# Mutations in a minibinder against a reverse transcriptase-like protein

The target was a reverse transcriptase-like protein from the Terrabacteria group.

Target sequence: MEKHMTLFVDGAARGNPGPAGVAAVLVDDDGREAFIAKEYIGEATNNAAEYRALMLGLCLATGVARELSVRSDSELVVRQVKGEYKVKNVQLKEYVARVMALLGQFGKVQISSIPREENARADELANSAIDEFQAGERDEAPGAPGRAQERLFDV

Starting binder sequence: MFKEDIKRIKELLERLKKSPIYKEAREEFEEIERYLEVLEKLYEKYPDGKYFGGDDFEYDIFNIMLRQILRKLEAIIKYYKEKYGEEEEQ

Modelled complex:
């Protein structure tokens, strides 16, 4: 387990709501992309996708880092998580609560917003998750491996 | 459940490490092993994914991480079959 890592997250939605993808990139202090994760999450609003990306990244980081610097290009989400903006939406309140619980698992956490152009890698991964799903012709149930991936064990 | 998936992945990795592709893709194998270690830690913390299985949120970090590992394995196996597998009947 590393002492410190930097987490980049992005949620992409094609429409608000629309087909959505999430991504997380964990970067070590040497600048290496140590871990990445991406997923198609079905239809979501822009803000829901951003929160779900943050939850994905925080879950991933609890296995690898004790201290975390979190970067998001959503100033709204960052301010809501920091308690600087009031959240009225019931679903977003639930996301904030889940995020706060995850943040509490780290010894030290810093979360800040960054310019969109500085989050290009996470954005690319989130969009690729949507593209990969759409190329597969069908919606997959979240969380289940596809049939093609099961064949990896049979050969 | 997920424990069996982890076991199957470890067995597949051991088989692939015996092939010529291992020396050529050492960094990719090391990467997959790092992801597998994370998945094992998450499984210890949330056995059978119960933490993530809420009714209002069908978000399952176990399956997402498993997919990441399987995608990386699929890429390695696809490359192996293209380079070595199609020539095995000589």
């Amino acid at each position: 387990m590393e002492k410190h890592m930097t987490l980049f997250v992005d949620g992409a939605a094609r429409g608000n709501p629309g087909p959505a993808g999430v991504a997380a990139v964990l970067v070590d202090d040497d600048g290496r992309e140590a871990f990445i994760a991406k997923e198609y999450i079905g239809e979501a609003t822009n803000n829901a996708a951003e929160y779900r990306a943050l939850m994905l990244g925080l879950c991933l980081a609890t296995g690898v880092a004790r201290e975390l610097s979190v970067r998001s290009d959503s100033e709204l989400v960052v301010r809501q998580v920091k308690g600087e903006y009031k959240v009225k939406n019931v679903q977003l309140k639930e996301y904030v609560a889940r995020v706060m619980a995850l943040l509490g698992q780290f010894g030290k956490v810093q979360i800040s917003s960054i310019p969109r152009e500085e989050n290009a890698r996470a954005d690319e991964l989130a969009n690729s998750a949507i593209d990969e799903f759409q190329a597969g012709e069908r919606d997959e149930a979240p969380g289940a491996p596809g049939r093609a991936q099961e064949r990896l064990f049979d050969v | 459940m997920f424990k069996e998936d982890i076991k199957r992945i470890k067995e597949l990795l051991e088989r692939l490490k015996k092939s010529p592709i291992y020396k050529e893709a050492r960094e990719e194998f090391e990467e997959i092993e790092r992801y597998l270690e994370v998945l094992e830690k998450l499984y210890e913390k949330y056995p059978d994914g119960k933490y993530f299985g809420g009714d209002d949120f069908e978000y399952d970090i176990f399956n997402i991480m498993l997919r990441q590992i399987l995608r990386k394995l699929e890429a390695i196996i696809k490359y192996y079959k293209e380079k070595y597998g199609e020539e095995e009947e000589q």

All structures and binding effects described here, however plausible, were predicted rather than measured.

## Step 1: Y35K/R67E

In the starting binder, the first template, Y35 (helix 2) lay against target F35 and hydrogen-bonded to the I36 backbone. Binder R67 (helix 3) formed a salt bridge with target E39 and bonded to the A141 and A144 backbone. Predicted binding was far weaker after mutation, and no reliable complex emerged. Losing the ring and placing an acid beside target E39 may both have contributed.

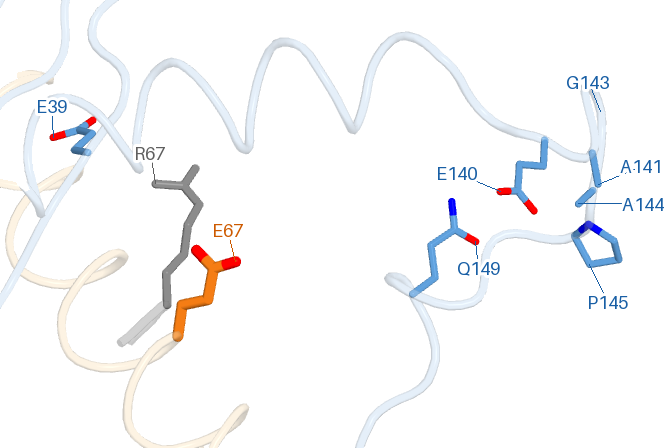
R67E near target E39, A141 and A144, with the old side chain in gray, the new in orange and target residues in blue. Throughout, dashed lines are the polar contacts of just the one model drawn; the text counts only contacts that most of the models share.

## Step 2: R34F/K45T/I64Y/I77V

Binder R34 touched target F35, K45 bonded to target Q105, I64 packed against target E39 and L56, and I77 met target L152. The set was predicted to be severely damaging. The binder could not be placed confidently, so crowding by the larger Y64 was only one possible cause.

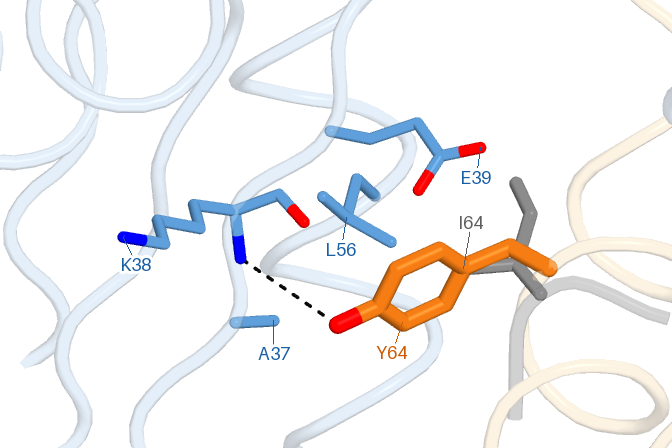
I64Y with target A37, K38, E39 and L56.

## Step 3: D5N/R71Y

D5 (helix 1) sat near the like-charged target E150, while R71 (helix 3) only grazed the target. Predicted binding was improved, and this variant became the template. In a shifted pose, N5 hydrogen-bonded to target Q149, and Y71 lay against target R138 and bonded to the D139 backbone. These contacts and the relief of repulsion probably outweighed the lost salt bridge between binder R8 and target E150.

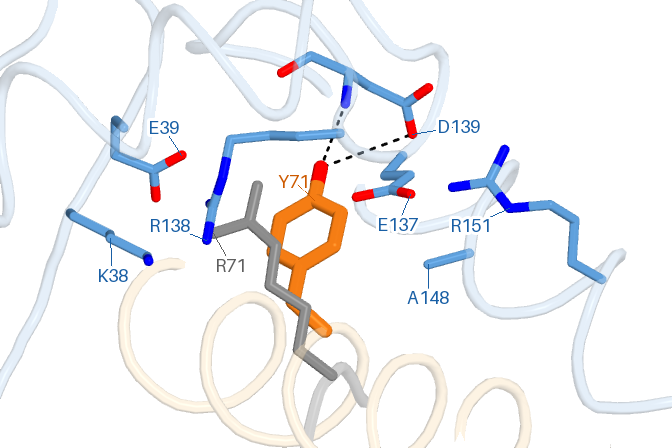
R71Y with target R138, D139 and A148.

## Step 4: Y59L/R67M/Y71R

On helix 3, Y59 contacted target M55 and C59, R67 paired with target E39, and Y71 rested on target R138. The mutations were predicted to destabilize the complex. L59 kept only target M55, and M67 lost the salt bridge. R71 paired with target E132 but approached the positive R138, suggesting a poorer charge match overall.

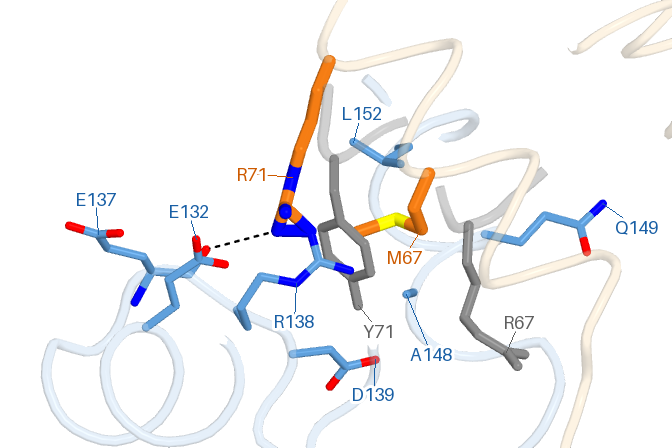
R67M/Y71R with target E132, R138 and D139.

## Step 5: D60Q/Y71R

D60 (helix 3) had no steady partner, whereas Y71 engaged target R138 and D139. Predicted binding was greatly reduced. The binder shifted and Q60 bonded to target R52, but R71 exchanged the tyrosine's contacts for likely repulsion from target R138. A salt bridge from binder E58 to target R52 also disappeared.

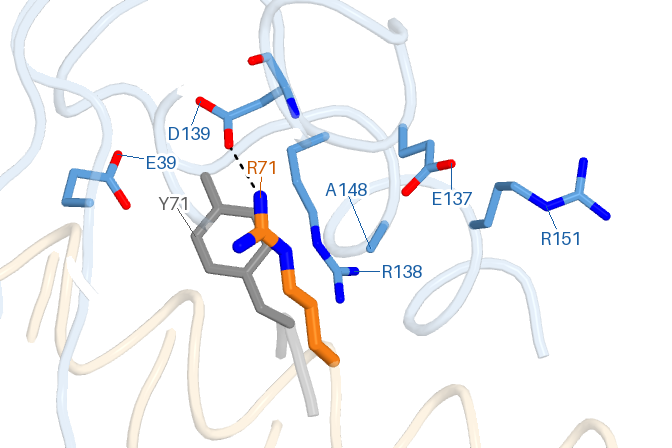
Y71R with target E137, R138 and D139.

## Step 6: F52Y/I61V

Binder loop residue F52 touched target Q105, and I61 (helix 3) met target L60 and G63. The pair was predicted to be tolerated, but was not kept. Y52 additionally reached target L102, while the shorter V61 made only glancing contacts, so small gains and losses may have cancelled.

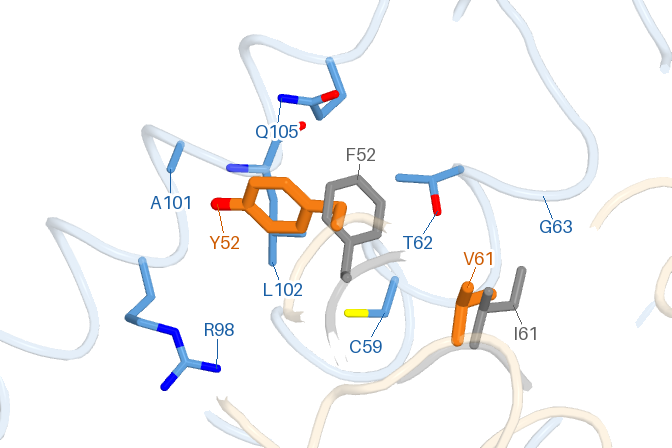
F52Y/I61V with target C59, T62, L102 and Q105.

## Step 7: M65L/L70A

On helix 3, M65 contacted target F35 and L60, and L70 lay among target P145, A148, Q149 and L152. Predicted binding was weaker. In an altered pose, L65 scarcely reached target L60, and A70 gained target F153 but lost P145 and L152. Poorer hydrophobic packing was the likely cost.

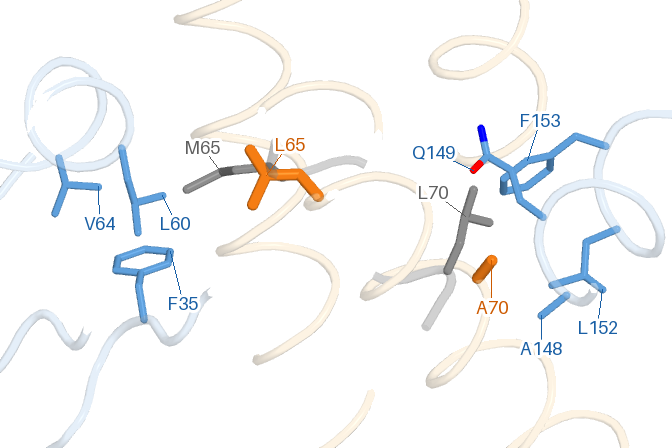
M65L/L70A with target F35, L60, L152 and F153.

## Step 8: R8E/R67L

R8 (helix 1) leaned on target F153, and R67 bound target E39 and the G143 backbone. Replacing both was predicted to destabilize the complex markedly. E8 bonded to target Q149, and L67 touched target A141 and P142 without either polar link, again suggesting that target E39 needed a positive partner.

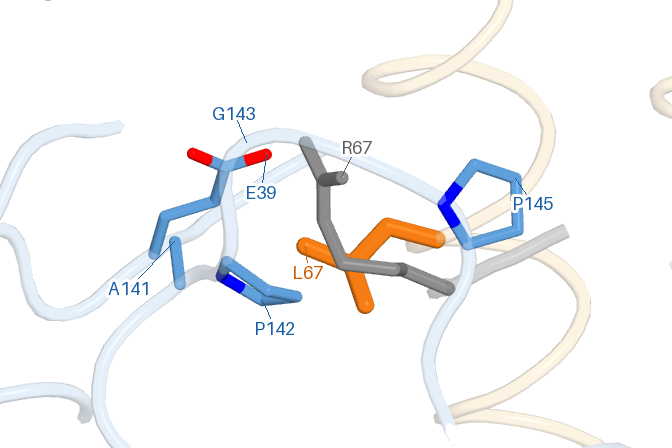
R67L with target E39, A141, P142 and G143.

## Step 9: V38L/K41R/I61V/R67K

On helix 2, V38 touched target F35 and V64, while K41 lacked a stable contact. I61 met target L60 and G63, and R67 paired with target E39. The combination was predicted to be advantageous and became the template.

As the binder repositioned, L38 added contact with target G63, R41 bonded to that glycine's backbone, and V61 settled against target L56, C59 and L60. K67 preserved the salt bridge. Longer side chains on helix 2 plausibly improved the fit, although no mutation's contribution was isolated.

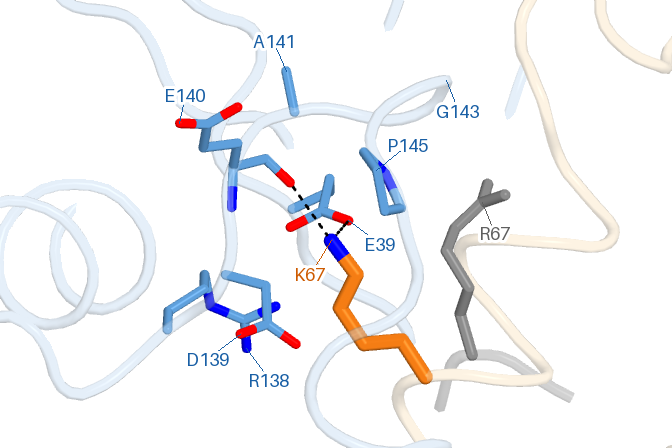
R67K with target E39, D139 and E140.

## Step 10: Y59L/V61A

Binder Y59 now contacted target V22, I41, R52 and L56, and V61 covered target L56, C59 and L60. Predicted binding was essentially unchanged, and the template was retained. L59 kept target R52 and L56, while A61 kept only target C59, implying that neither position needed its full bulk.

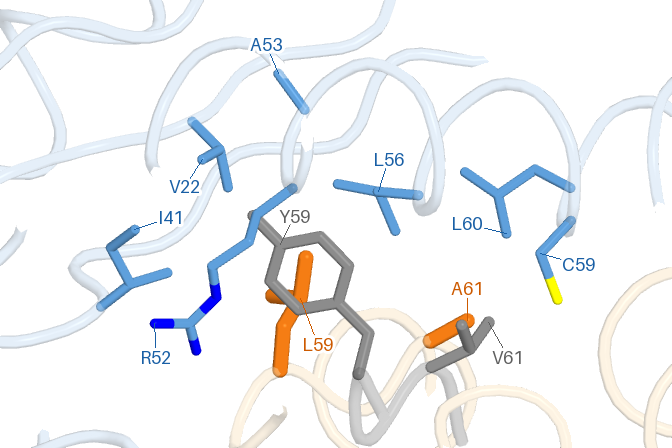
Y59L/V61A with target R52, L56, C59 and L60.

## Step 11: L38E/K50L/N63H/I64D

Binder L38 packed against target F35, G63 and V64, and I64 against target E39 and L56. N63 (helix 3) brushed target G143, and the binder's loop residue K50 had no steady partner. These mutations were predicted to be highly damaging, leaving no dependable pose. The acids probably suited their hydrophobic neighbors poorly, and D64 may also have repelled target E39.

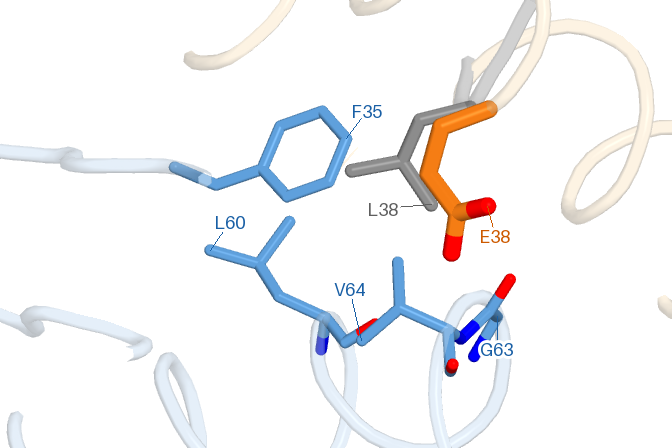
L38E overlaid on the template's pose, with target F35, L60, G63 and V64.

## Step 12: Y35K/D60L

Binder Y35 still engaged target F35 and I36, whereas D60 only skirted target P142. Predicted binding was sharply reduced, with no trustworthy arrangement of the chains. The resemblance to step 1 pointed to loss of the tyrosine, though Y35K was never tested alone.

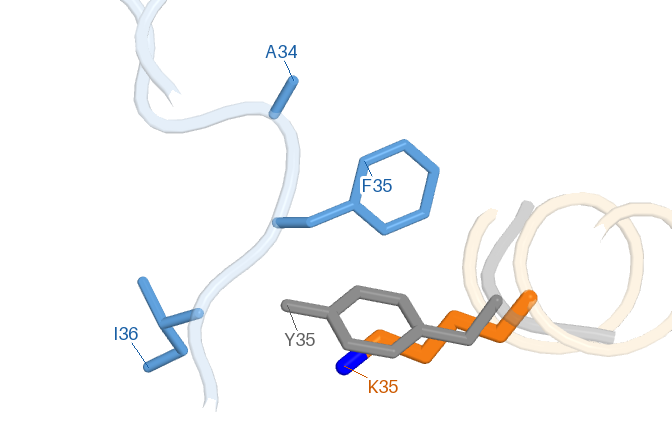
Y35K with target A34, F35 and I36.

## Step 13: L70M/E74L

On helix 3, L70 touched target Q149, L152 and F153, while E74 met target A148 and L152 and formed a salt bridge with R151. The changes were predicted to be neutral and were not carried forward. M70 spanned target P145, A148, Q149 and L152, and L74 kept the glutamate's neighbors. Nonpolar packing may have offset the lost salt bridge.

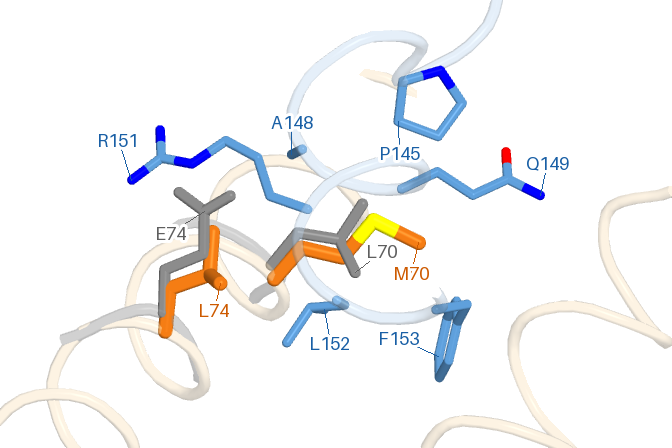
L70M/E74L with target A148, Q149, R151 and L152.

## Step 14: R8Q/D60F

Binder R8 rested on target F153, and D60 hardly reached target P142. Predicted binding stayed about the same, as the template therefore did exactly. Q8 kept target F153, suggesting that this contact needed no positive charge. F60 packed against target E39, I41 and P142, a gain perhaps balanced by binder Y59 losing target V22 and L56.

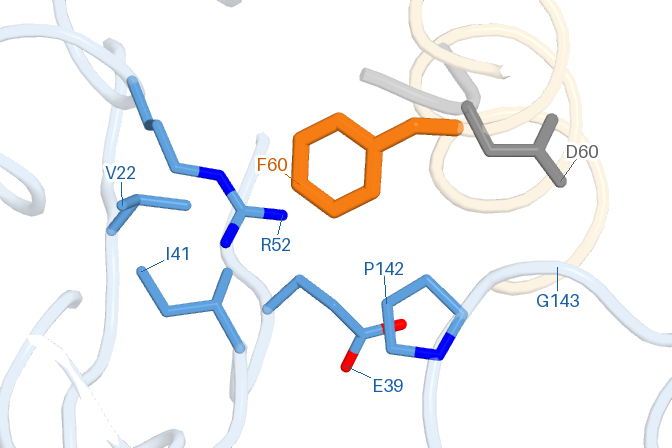
D60F with target E39, I41 and P142.

## Step 15: F2I/F62M/Q68E

Neither F2 (helix 1) nor F62 (helix 3) contacted the target consistently. Q68 (helix 3) touched target A37 and bonded to the I36 backbone. The mutations were predicted to stabilize the complex and entered the template. E68 kept target A37, bonded to the K38 backbone and gained a salt bridge with R138. That charge pair was the likeliest explanation, although I2 and M62, still without steady contacts, could have acted indirectly.

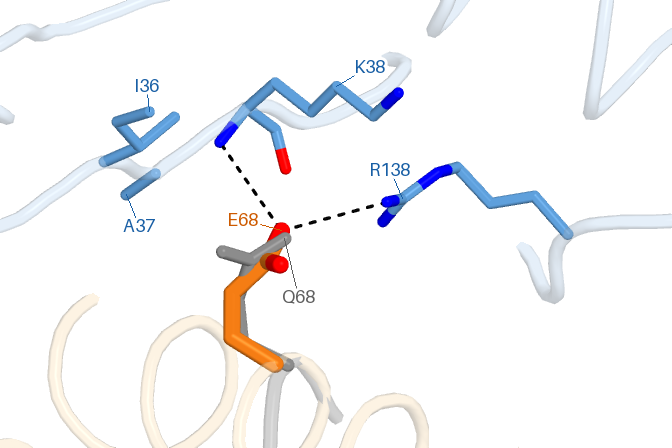
Q68E with target I36, A37, K38 and R138.

## Step 16: I9R/L38Y/K45L/I64T

I9 (helix 1) touched target F153, and L38 met target F35, G63 and V64. K45 bonded to target Q105, and I64 contacted target E39 and L56. Predicted binding was much weaker, and the variant was discarded. R9 lost target F153, Y38 lost target G63, and L45 gave up the hydrogen bond. T64 bonded to target E39 but left L56. The cost probably accumulated across several sites.

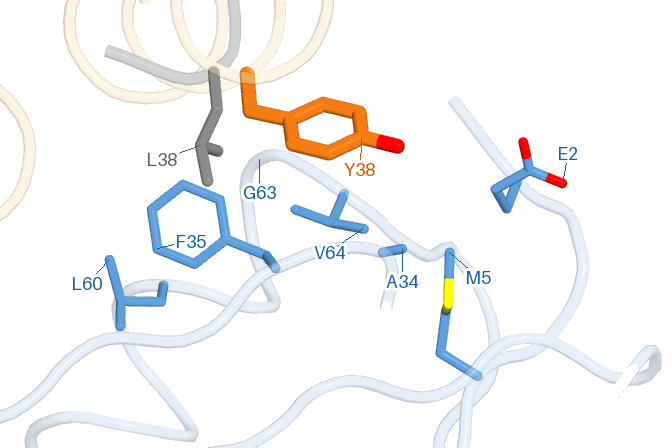
L38Y with target F35, G63 and V64.

## The final design

The best design combined D5N/R71Y, V38L/K41R/I61V/R67K and F2I/F62M/Q68E. Its predicted binding was far stronger than that of the starting binder, and its interface was modelled with confidence.

Final binder sequence: MIKENIKRIKELLERLKKSPIYKEAREEFEEIERYLELLERLYEKYPDGKYFGGDDFEYDVMNIMLKEILYKLEAIIKYYKEKYGEEEEQ

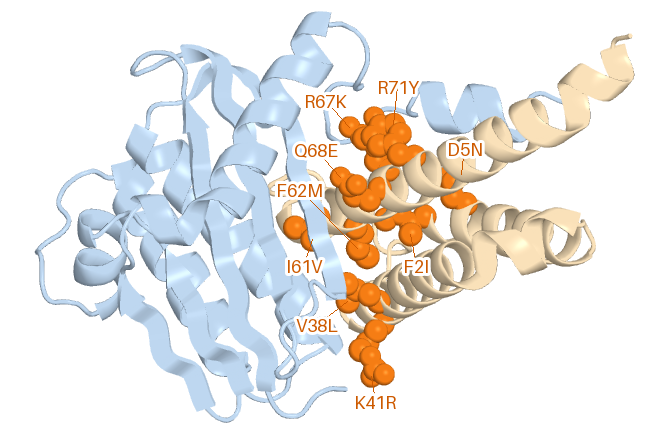
The whole final complex, with the target in pale blue, the binder in pale orange and side chains differing from the start as orange spheres.

## What the predictions favored

Because mutations came in groups, the preferences of individual positions were inferred. The predictions favored hydrophobic coverage of target F35, L56, L60 and V64, supplied by tyrosine at binder position 35, a medium aliphatic residue at 38, isoleucine at 64 and methionine at 65. A second patch, target L152 and F153, suited binder I9, L12 and a leucine or methionine at 70.

Among polar contacts, they favored lysine or arginine at binder position 67 opposite target E39, and glutamate at 68 and tyrosine at 71 beside target R138. Binder N5, R41 and K45 added hydrogen bonds, while positions 52, 59, 61 and 74 tolerated the replacements tried.

Predicted binding suffered in variants that removed the positive charge at binder position 67, restored arginine at 71, shortened 70 to alanine, put charge at 9, 35, 38 or 64, or placed tyrosine at 38 or 64 or threonine at 64.